# Designing a minibinder against an Apiospora cyanovirin-N domain protein

The target, a cyanovirin-N domain-containing protein from Apiospora: MMMFTYILALLVGFTFADGSLMDTCSGWSLWHPQDQVWYLQGHCKDNGGNSICSRASLDACFAVDDNGALQPQQWGQGLVKCKDCSVDLFELTCDCKDKNGNYVTTSRGLDDAITNHNGYLSCYGLDGVNCPE

The starting design, an 81-residue helical minibinder: MAEDLSLEEKFKAADELQVEVYYQIFEALEEDDGDEELLAELQSKMAQLQEAKRKYRQIKAEGADDEAEEEVEEEFEEVLQ

Backbone model:
Amino acid sequence: MMMFTYILALLVGFTFADGSLMDTCSGWSLWHPQDQVWYLQGHCKDNGGNSICSRASLDACFAVDDNGALQPQQWGQGLVKCKDCSVDLFELTCDCKDKNGNYVTTSRGLDDAITNHNGYLSCYGLDGVNCPE
Amino acid sequence: MAEDLSLEEKFKAADELQVEVYYQIFEALEEDDGDEELLAELQSKMAQLQEAKRKYRQIKAEGADDEAEEEVEEEFEEVLQ
């Protein structure tokens, strides 16, 4: 019994301090202020279970490759090449430019680059800012 | 400088500065003959902002003694210059 308890604790992943987006975050919205990059807003639980509203720049988390596809990349600046972005069921979908300037529809799971870091949306160690009041 | 700001006000100012530094990093990355020294300085400033804000959040969650608050206040003042 005790050996299985130790193994089960390790296997159940009681170490997800980063938190799965699906288990700990909700309330997605996208912000694309005039002359600014794309921000993802969400409400995520911190380590104490409190809900925190934060905004992370998607352009710090994703690039757009030569085929117009979203790719996880630190400081990728990808969404500056994109329009008509939306989030549904933890998936980001945008129309993004390929190398020829043609828009192609591309989708990516948010969790391919973004985590919940103690209540803050984060990618590559860059925690988001608090939501405006 | 904003020495009279409360710790919470300094945290909010650090959030605003993070947005500014973020745009400066993107501008530096778009330069064809990019300034590697400037980019390294901006990324270092971003890391300092992240560290100060994380310490502030820990104080808010756990409470703080005077020494911990003073440390965070000094870190904010250093990065907000």

The site combined an aromatic and aliphatic patch around target V37, Y39 and W75 with a target loop running from G125 to N130. Binder helix 1 reached both regions, while helix 2 mainly met the loop and nearby target H117 and Y120.

All structures and outcomes here were computed, with no affinity measured. Substitutions always refer to the binder, and target residues are marked as such.

## 1. Y23D and R57H

Y23 in helix 1 had touched target Q36 and V37, hydrogen bonding to the former. R57 in helix 2 had rested on target Y120 and formed a salt bridge with target D127.

The variant was predicted to bind worse than the start. D23 made no lasting contact, and H57 hydrogen bonded to target Y120 but lost the salt bridge. Both shorter side chains gave something up, so either could have been responsible.

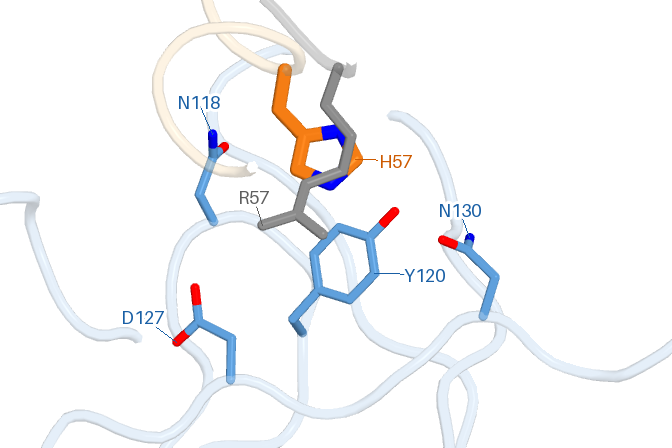
R57H near target Y120 and D127, with the old side chain gray, the new one orange and target residues blue. Here and below, any dashes link polar atoms that lie close in one sampled model; a bond that most other predictions lack is treated as absent in the text.

## 2. Q43R and K53R

Both positions lay in helix 2, where Q43 had only grazed target W75, and K53 target G128 and V129.

This pair underperformed the start in silico. R43 stayed marginal, R53 hydrogen bonded to the target G128 backbone, and binder L29 lost its contact with target W75. That loss of nonpolar packing may have outweighed the new bond.

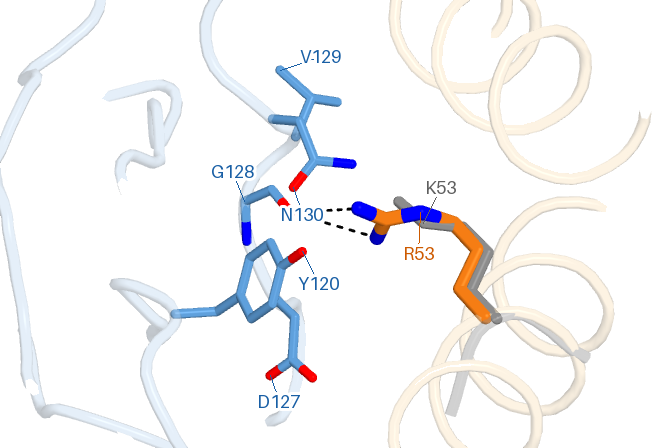
K53R beside target G128 and V129.

## 3. Q50R and R54H

In helix 2, Q50 had lain against target L126 and D127, bonding to the D127 backbone. R54 had touched target H117, bonded to the target G125 backbone and formed a salt bridge with D127.

The variant came out far behind the start in the prediction. R50 took over much of R54's role, while H54 made no stable contact. Moving the arginine sacrificed position 50's own hold on target L126 and the D127 backbone, a plausible cost.

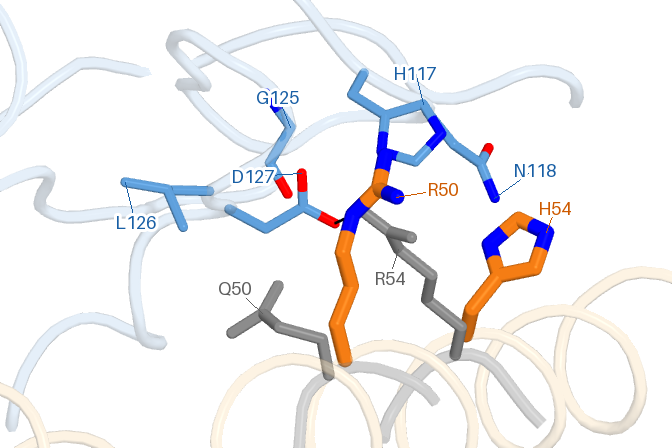
Q50R and R54H with target H117, G125, L126 and D127.

## 4. D15F and Y22G

In helix 1, D15 had touched target V129 and bonded to the target N130 backbone. Y22 had sat against target V37, S57 and W75, with a hydrogen bond to S57.

By the model, this variant was far less likely to bind than the start, and it had no reliable placement. Phenylalanine's side chain cannot hydrogen bond, and glycine both removes a side chain and tends to destabilize helices. Either might have mattered.

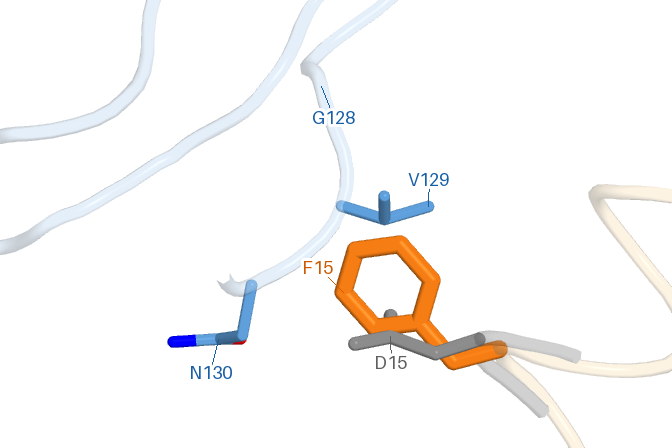
D15F near target V129 and N130, with the variant laid onto the earlier design's pose.

## 5. F11Y and Q50E

F11 in helix 1 had leaned on target N130, and Q50 had held the loop at target L126 and D127.

Predicted binding was worse than for the start. Y11 hydrogen bonded to target N130, and E50 kept the old contacts but brought a negative charge close to target D127. Repulsion was one likely cost, and binder Y22 and Y23 also lost their hydrogen bonds to the target.

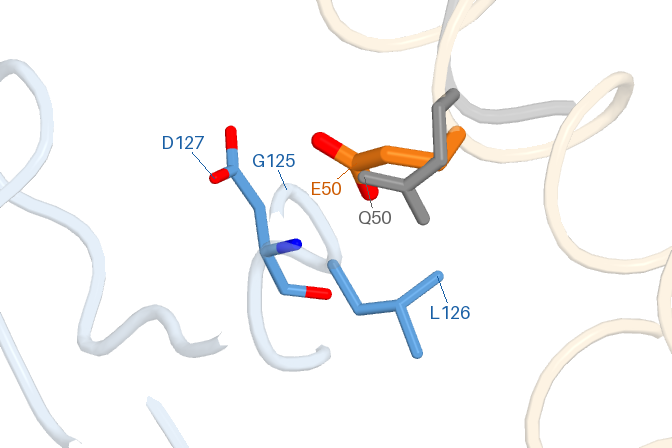
Q50E beside target G125, L126 and D127.

## 6. K12Q and F26K

In helix 1, K12 had formed a salt bridge with target E133. F26 had nestled among target D59, A60, W75 and Q77, its backbone bonding to Q77.

The prediction put this variant behind the start. Q12 had no persistent partner, K26 only brushed the surface, and binder Y22 and Y23 lost their hydrogen bonds. A flexible, charged lysine was probably a poor replacement for the ring, though the missing salt bridge may have contributed.

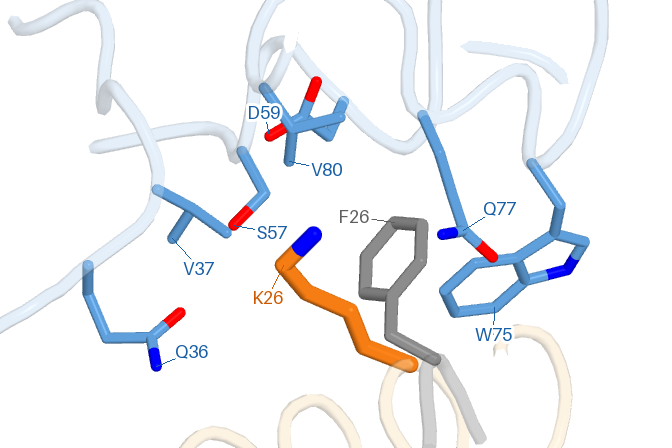
F26K near target D59, W75 and Q77.

## 7. D15N and V19Q

D15 had bonded to the target N130 backbone, and both it and V19, one helical turn away, had touched target V129.

This variant was predicted to bind far worse than the start, and the model could not place it with confidence. Glutamine may have spoiled a small valine-to-valine contact, but without a dependable structure the cause remained open.

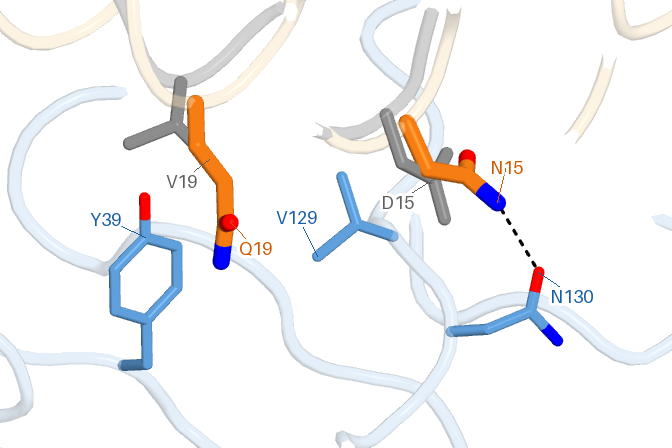
D15N and V19Q with target Y39, V129 and N130.

## 8. Q43I and Q50Y

Q43 had hardly reached target W75, whereas Q50 had fitted against target L126 and bonded to the target D127 backbone.

In silico, the pair underperformed the start by a wide margin and yielded no trustworthy pose. Tyrosine may have been too bulky for a position so near the loop backbone, although I43 could not be excluded.

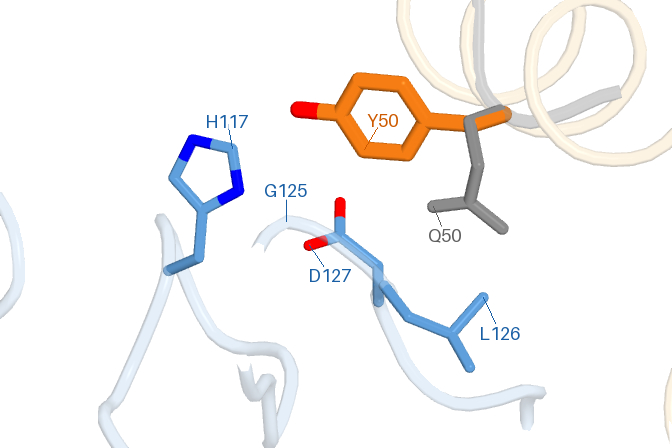
Q50Y near target G125, L126 and D127, with the variant laid onto the earlier design's pose.

## 9. E30D and R54N

E30 in helix 1 had just skimmed target Q77, while R54 had engaged target H117, G125 and D127.

The variant came out about level with the start in the prediction and was not kept. D30 hydrogen bonded to target Q77, and N54 made only faint contact. Binder Q50 picked up the target G125 backbone, and binder R57 switched its salt bridge from target D127 to D46. These shifts may have compensated for the missing arginine.

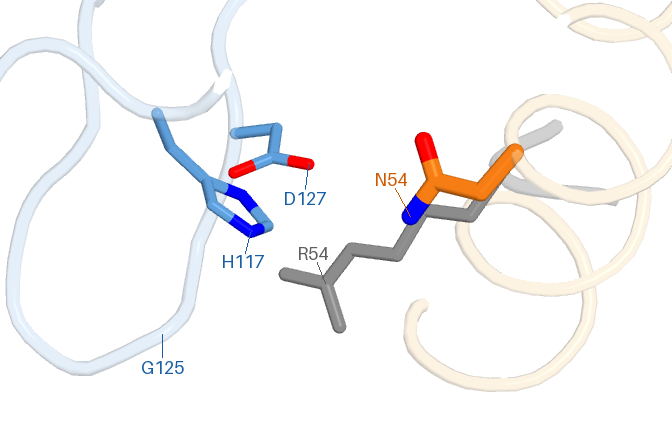
R54N near target H117, G125 and D127.

## 10. Q50R and R54Y

Q50 and R54 had bonded to the backbone of target D127 and G125, respectively, with R54 also supplying a salt bridge.

The model rated this variant far less likely to bind than the start and found no convincing pose. As in variant 3, arginine at 50 came with a ring at 54, suggesting that this combination suited the loop poorly without showing which half was at fault.

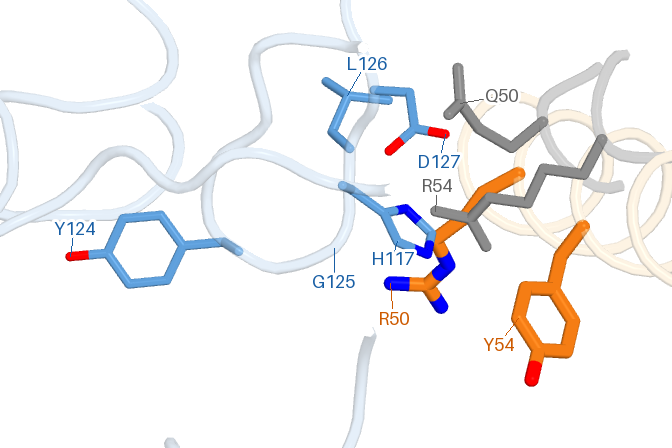
Q50R and R54Y with target H117, G125, L126 and D127.

## 11. F11Q and D15S

F11 had rested on target N130, while D15 had bonded to that residue's backbone and touched target V129.

The variant fell far behind the start in the prediction. Q11 made no consistent contact, and S15 scarcely reached target V129. Serine was probably too short, and with the ring at 11 also gone, neither position held target N130.

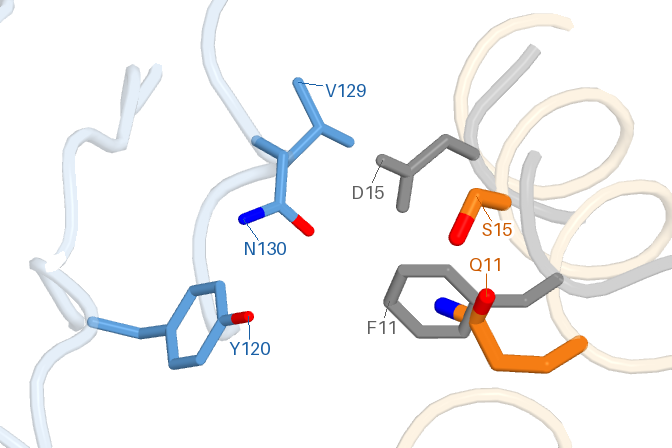
D15S and F11Q near target V129 and N130.

## 12. F26N and K53E

F26 had filled the patch beside target W75, and K53 had sat at the fringe of target G128 and V129.

Binding was predicted to be far worse than for the start, with no credible pose. Asparagine offered much less nonpolar surface, while glutamate added negative charge near a loop already carrying target D127. Both were plausible liabilities.

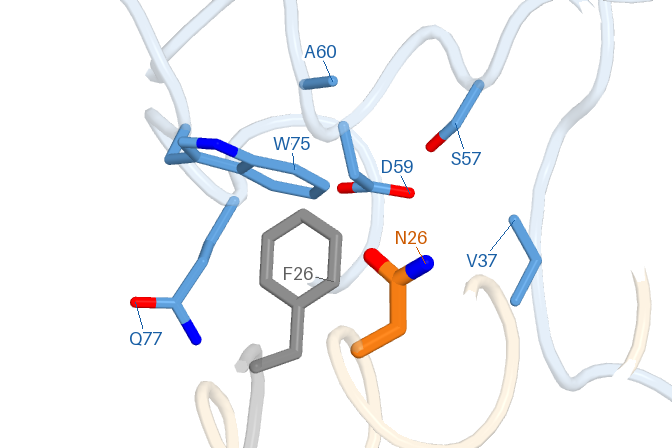
F26N among target D59, A60, W75 and Q77.

## 13. F26Y and E30Y

F26 had contacted target D59, A60, W75 and Q77, and E30 had lightly touched Q77.

These substitutions underperformed the start in silico. Y26 lay against target V80 instead of its former partners, Y30 found no lasting contact, and binder L29 lost target W75. The patch may not have accommodated an added hydroxyl, or the second ring may have displaced the first.

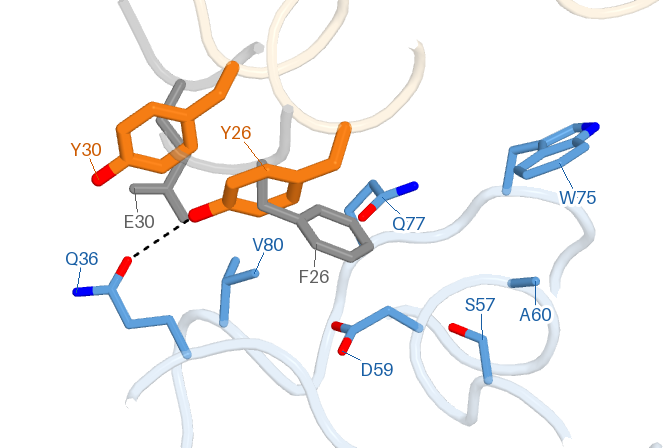
F26Y and E30Y near target W75, Q77 and V80.

## 14. D15Q and Y22Q

D15 had met target V129 and the N130 backbone. Y22 had covered target V37, S57 and W75, hydrogen bonding to S57.

The variant was predicted to bind better than the start and became the best design so far. Q15 kept the old contacts and added packing and a further hydrogen bond with target N130. Q22 traded the ring's contacts for a hydrogen bond to target Y39, and binder K53 gained one to the target G128 backbone. Glutamine's reach and its ability to both donate and accept hydrogen bonds probably helped, though neither substitution was tested alone.

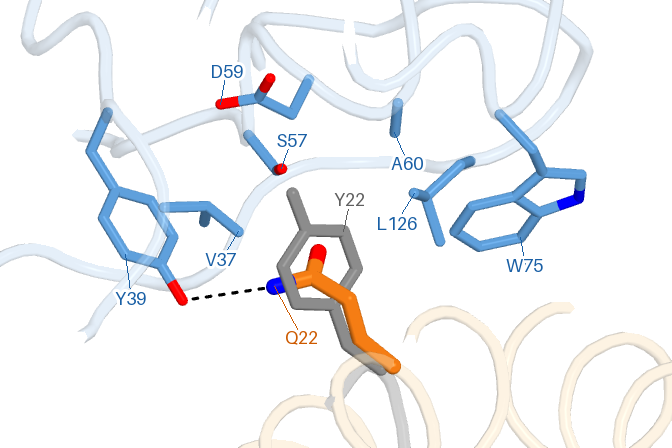
Y22Q with target V37, Y39, S57 and W75.

## 15. Q18R and Q50Y

In the design now carrying Q15 and Q22, Q18 in helix 1 and Q50 in helix 2 had each touched target L126 and bonded to the target D127 backbone.

The variant came out far behind the best design so far in the prediction, and its placement was uncertain. It shared Q50Y with variant 8, strengthening the suspicion that a ring crowded the loop.

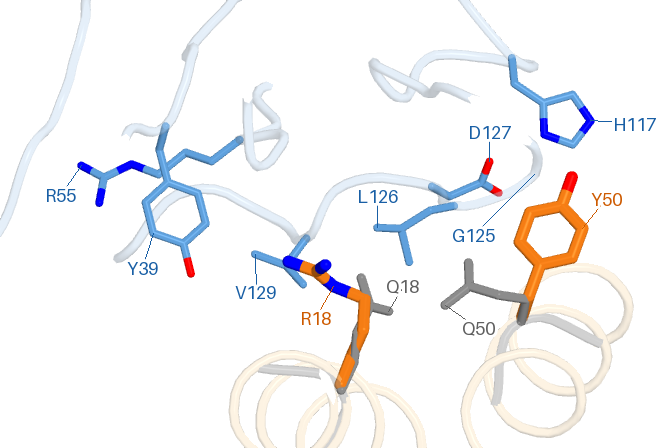
Q18R and Q50Y near target L126, D127 and V129, with the variant laid onto the earlier design's pose.

## 16. Q18R and K53M

Q18 had touched target L126 and bonded to the target D127 backbone, and K53 had bonded to the target G128 backbone.

By the model, this variant was about as likely to bind as the best design so far, and it was not kept. R18 preserved those contacts and added target V129, while M53 made no steady contact. Arginine thus seemed tolerable at 18, pointing further toward Q50Y as the problem in variant 15.

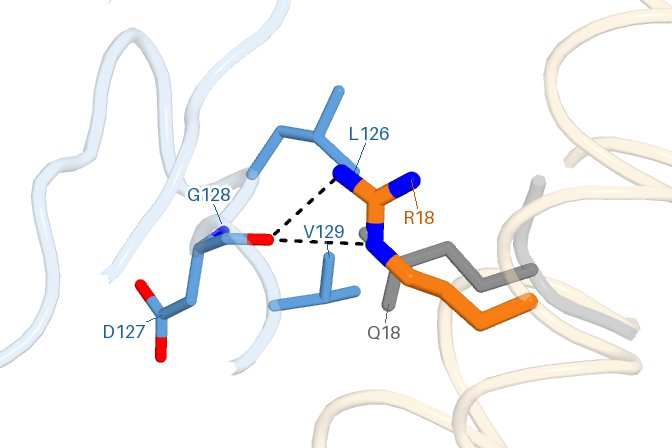
Q18R beside target L126, D127 and V129.

## 17. Q50N and A52I

Q50 had touched target L126 and bonded to the target D127 backbone. A52, also in helix 2, had made no regular contact with the target.

This pair outperformed the best design so far in silico and replaced it. N50 bonded to the backbone of both target G125 and D127 while retaining L126. Binder Q18 and V19 gained packing on target V129, and binder M46 on target W75. The shorter amide probably fitted the loop more closely, although I52, still off the interface, could have acted through the binder's fold.

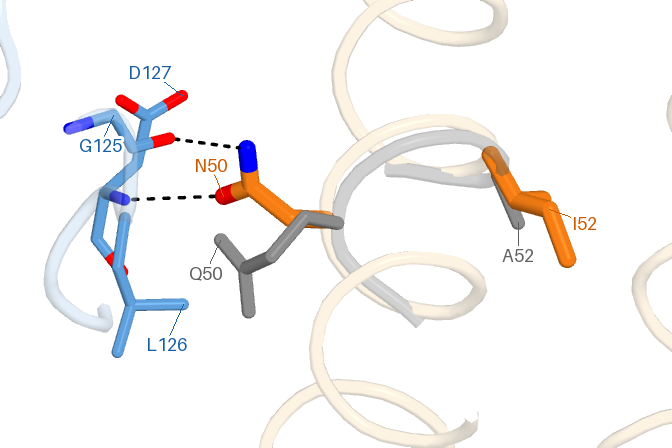
Q50N and A52I with target G125, L126 and D127.

## 18. Q18D and Q22H

With N50 and I52 carried forward, Q18 had bonded to the target D127 backbone and touched target V129. Q22 had hydrogen bonded to target Y39.

The variant was predicted to bind worse than the best design so far. D18 kept only target V129, and H22 rested on target W75 without the Y39 bond. Losing both hydrogen bonds was a likely cause, along with binder K53 losing its bond to target G128.

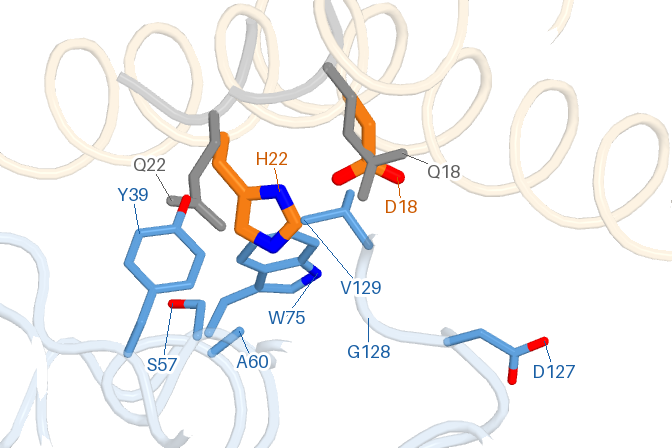
Q22H and Q18D with target Y39, W75, D127 and V129.

## The final design and what the target wants

The best design overall was variant 17, carrying D15Q, Y22Q, Q50N and A52I. It was predicted to bind far better than the start, with a confidently modelled interface.

Final sequence: MAEDLSLEEKFKAAQELQVEVQYQIFEALEEDDGDEELLAELQSKMAQLNEIKRKYRQIKAEGADDEAEEEVEEEFEEVLQ

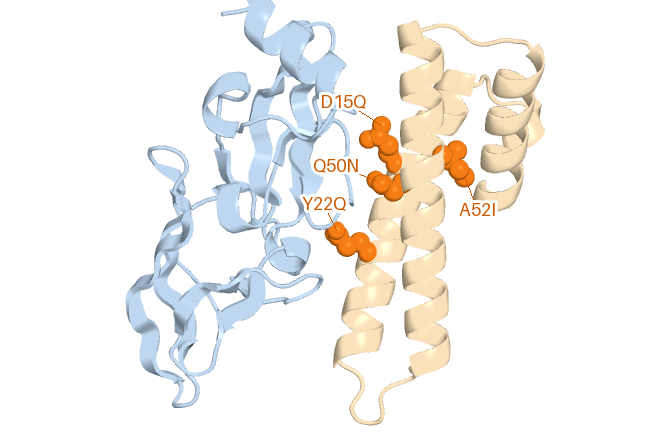
The final complex, with the target pale blue, the binder pale orange and side chains that differ from the start as orange spheres.

The predictions favored neutral amides along the target loop: binder Q15 at target N130, Q18 at the target D127 backbone, and N50 at the target G125 and D127 backbone. Beside them, binder V19 supplied a small nonpolar contact with target V129, and binder Q22 bonded to target Y39.

Around target W75, the predictions favored nonpolar packing from binder I25, F26, L29 and M46. Every variant that replaced F26 fared worse, even with tyrosine. Binder R54 and R57 provided positive charge for target D127 and D46, although one variant lacking R54 held level and another lacking K53 did too.

Because substitutions came in pairs, the cautions are inferences. The predictions argued against bulky or charged residues at binder position 50, a very short or aromatic side chain at 15, glycine at 22, and new acidic residues near target D127.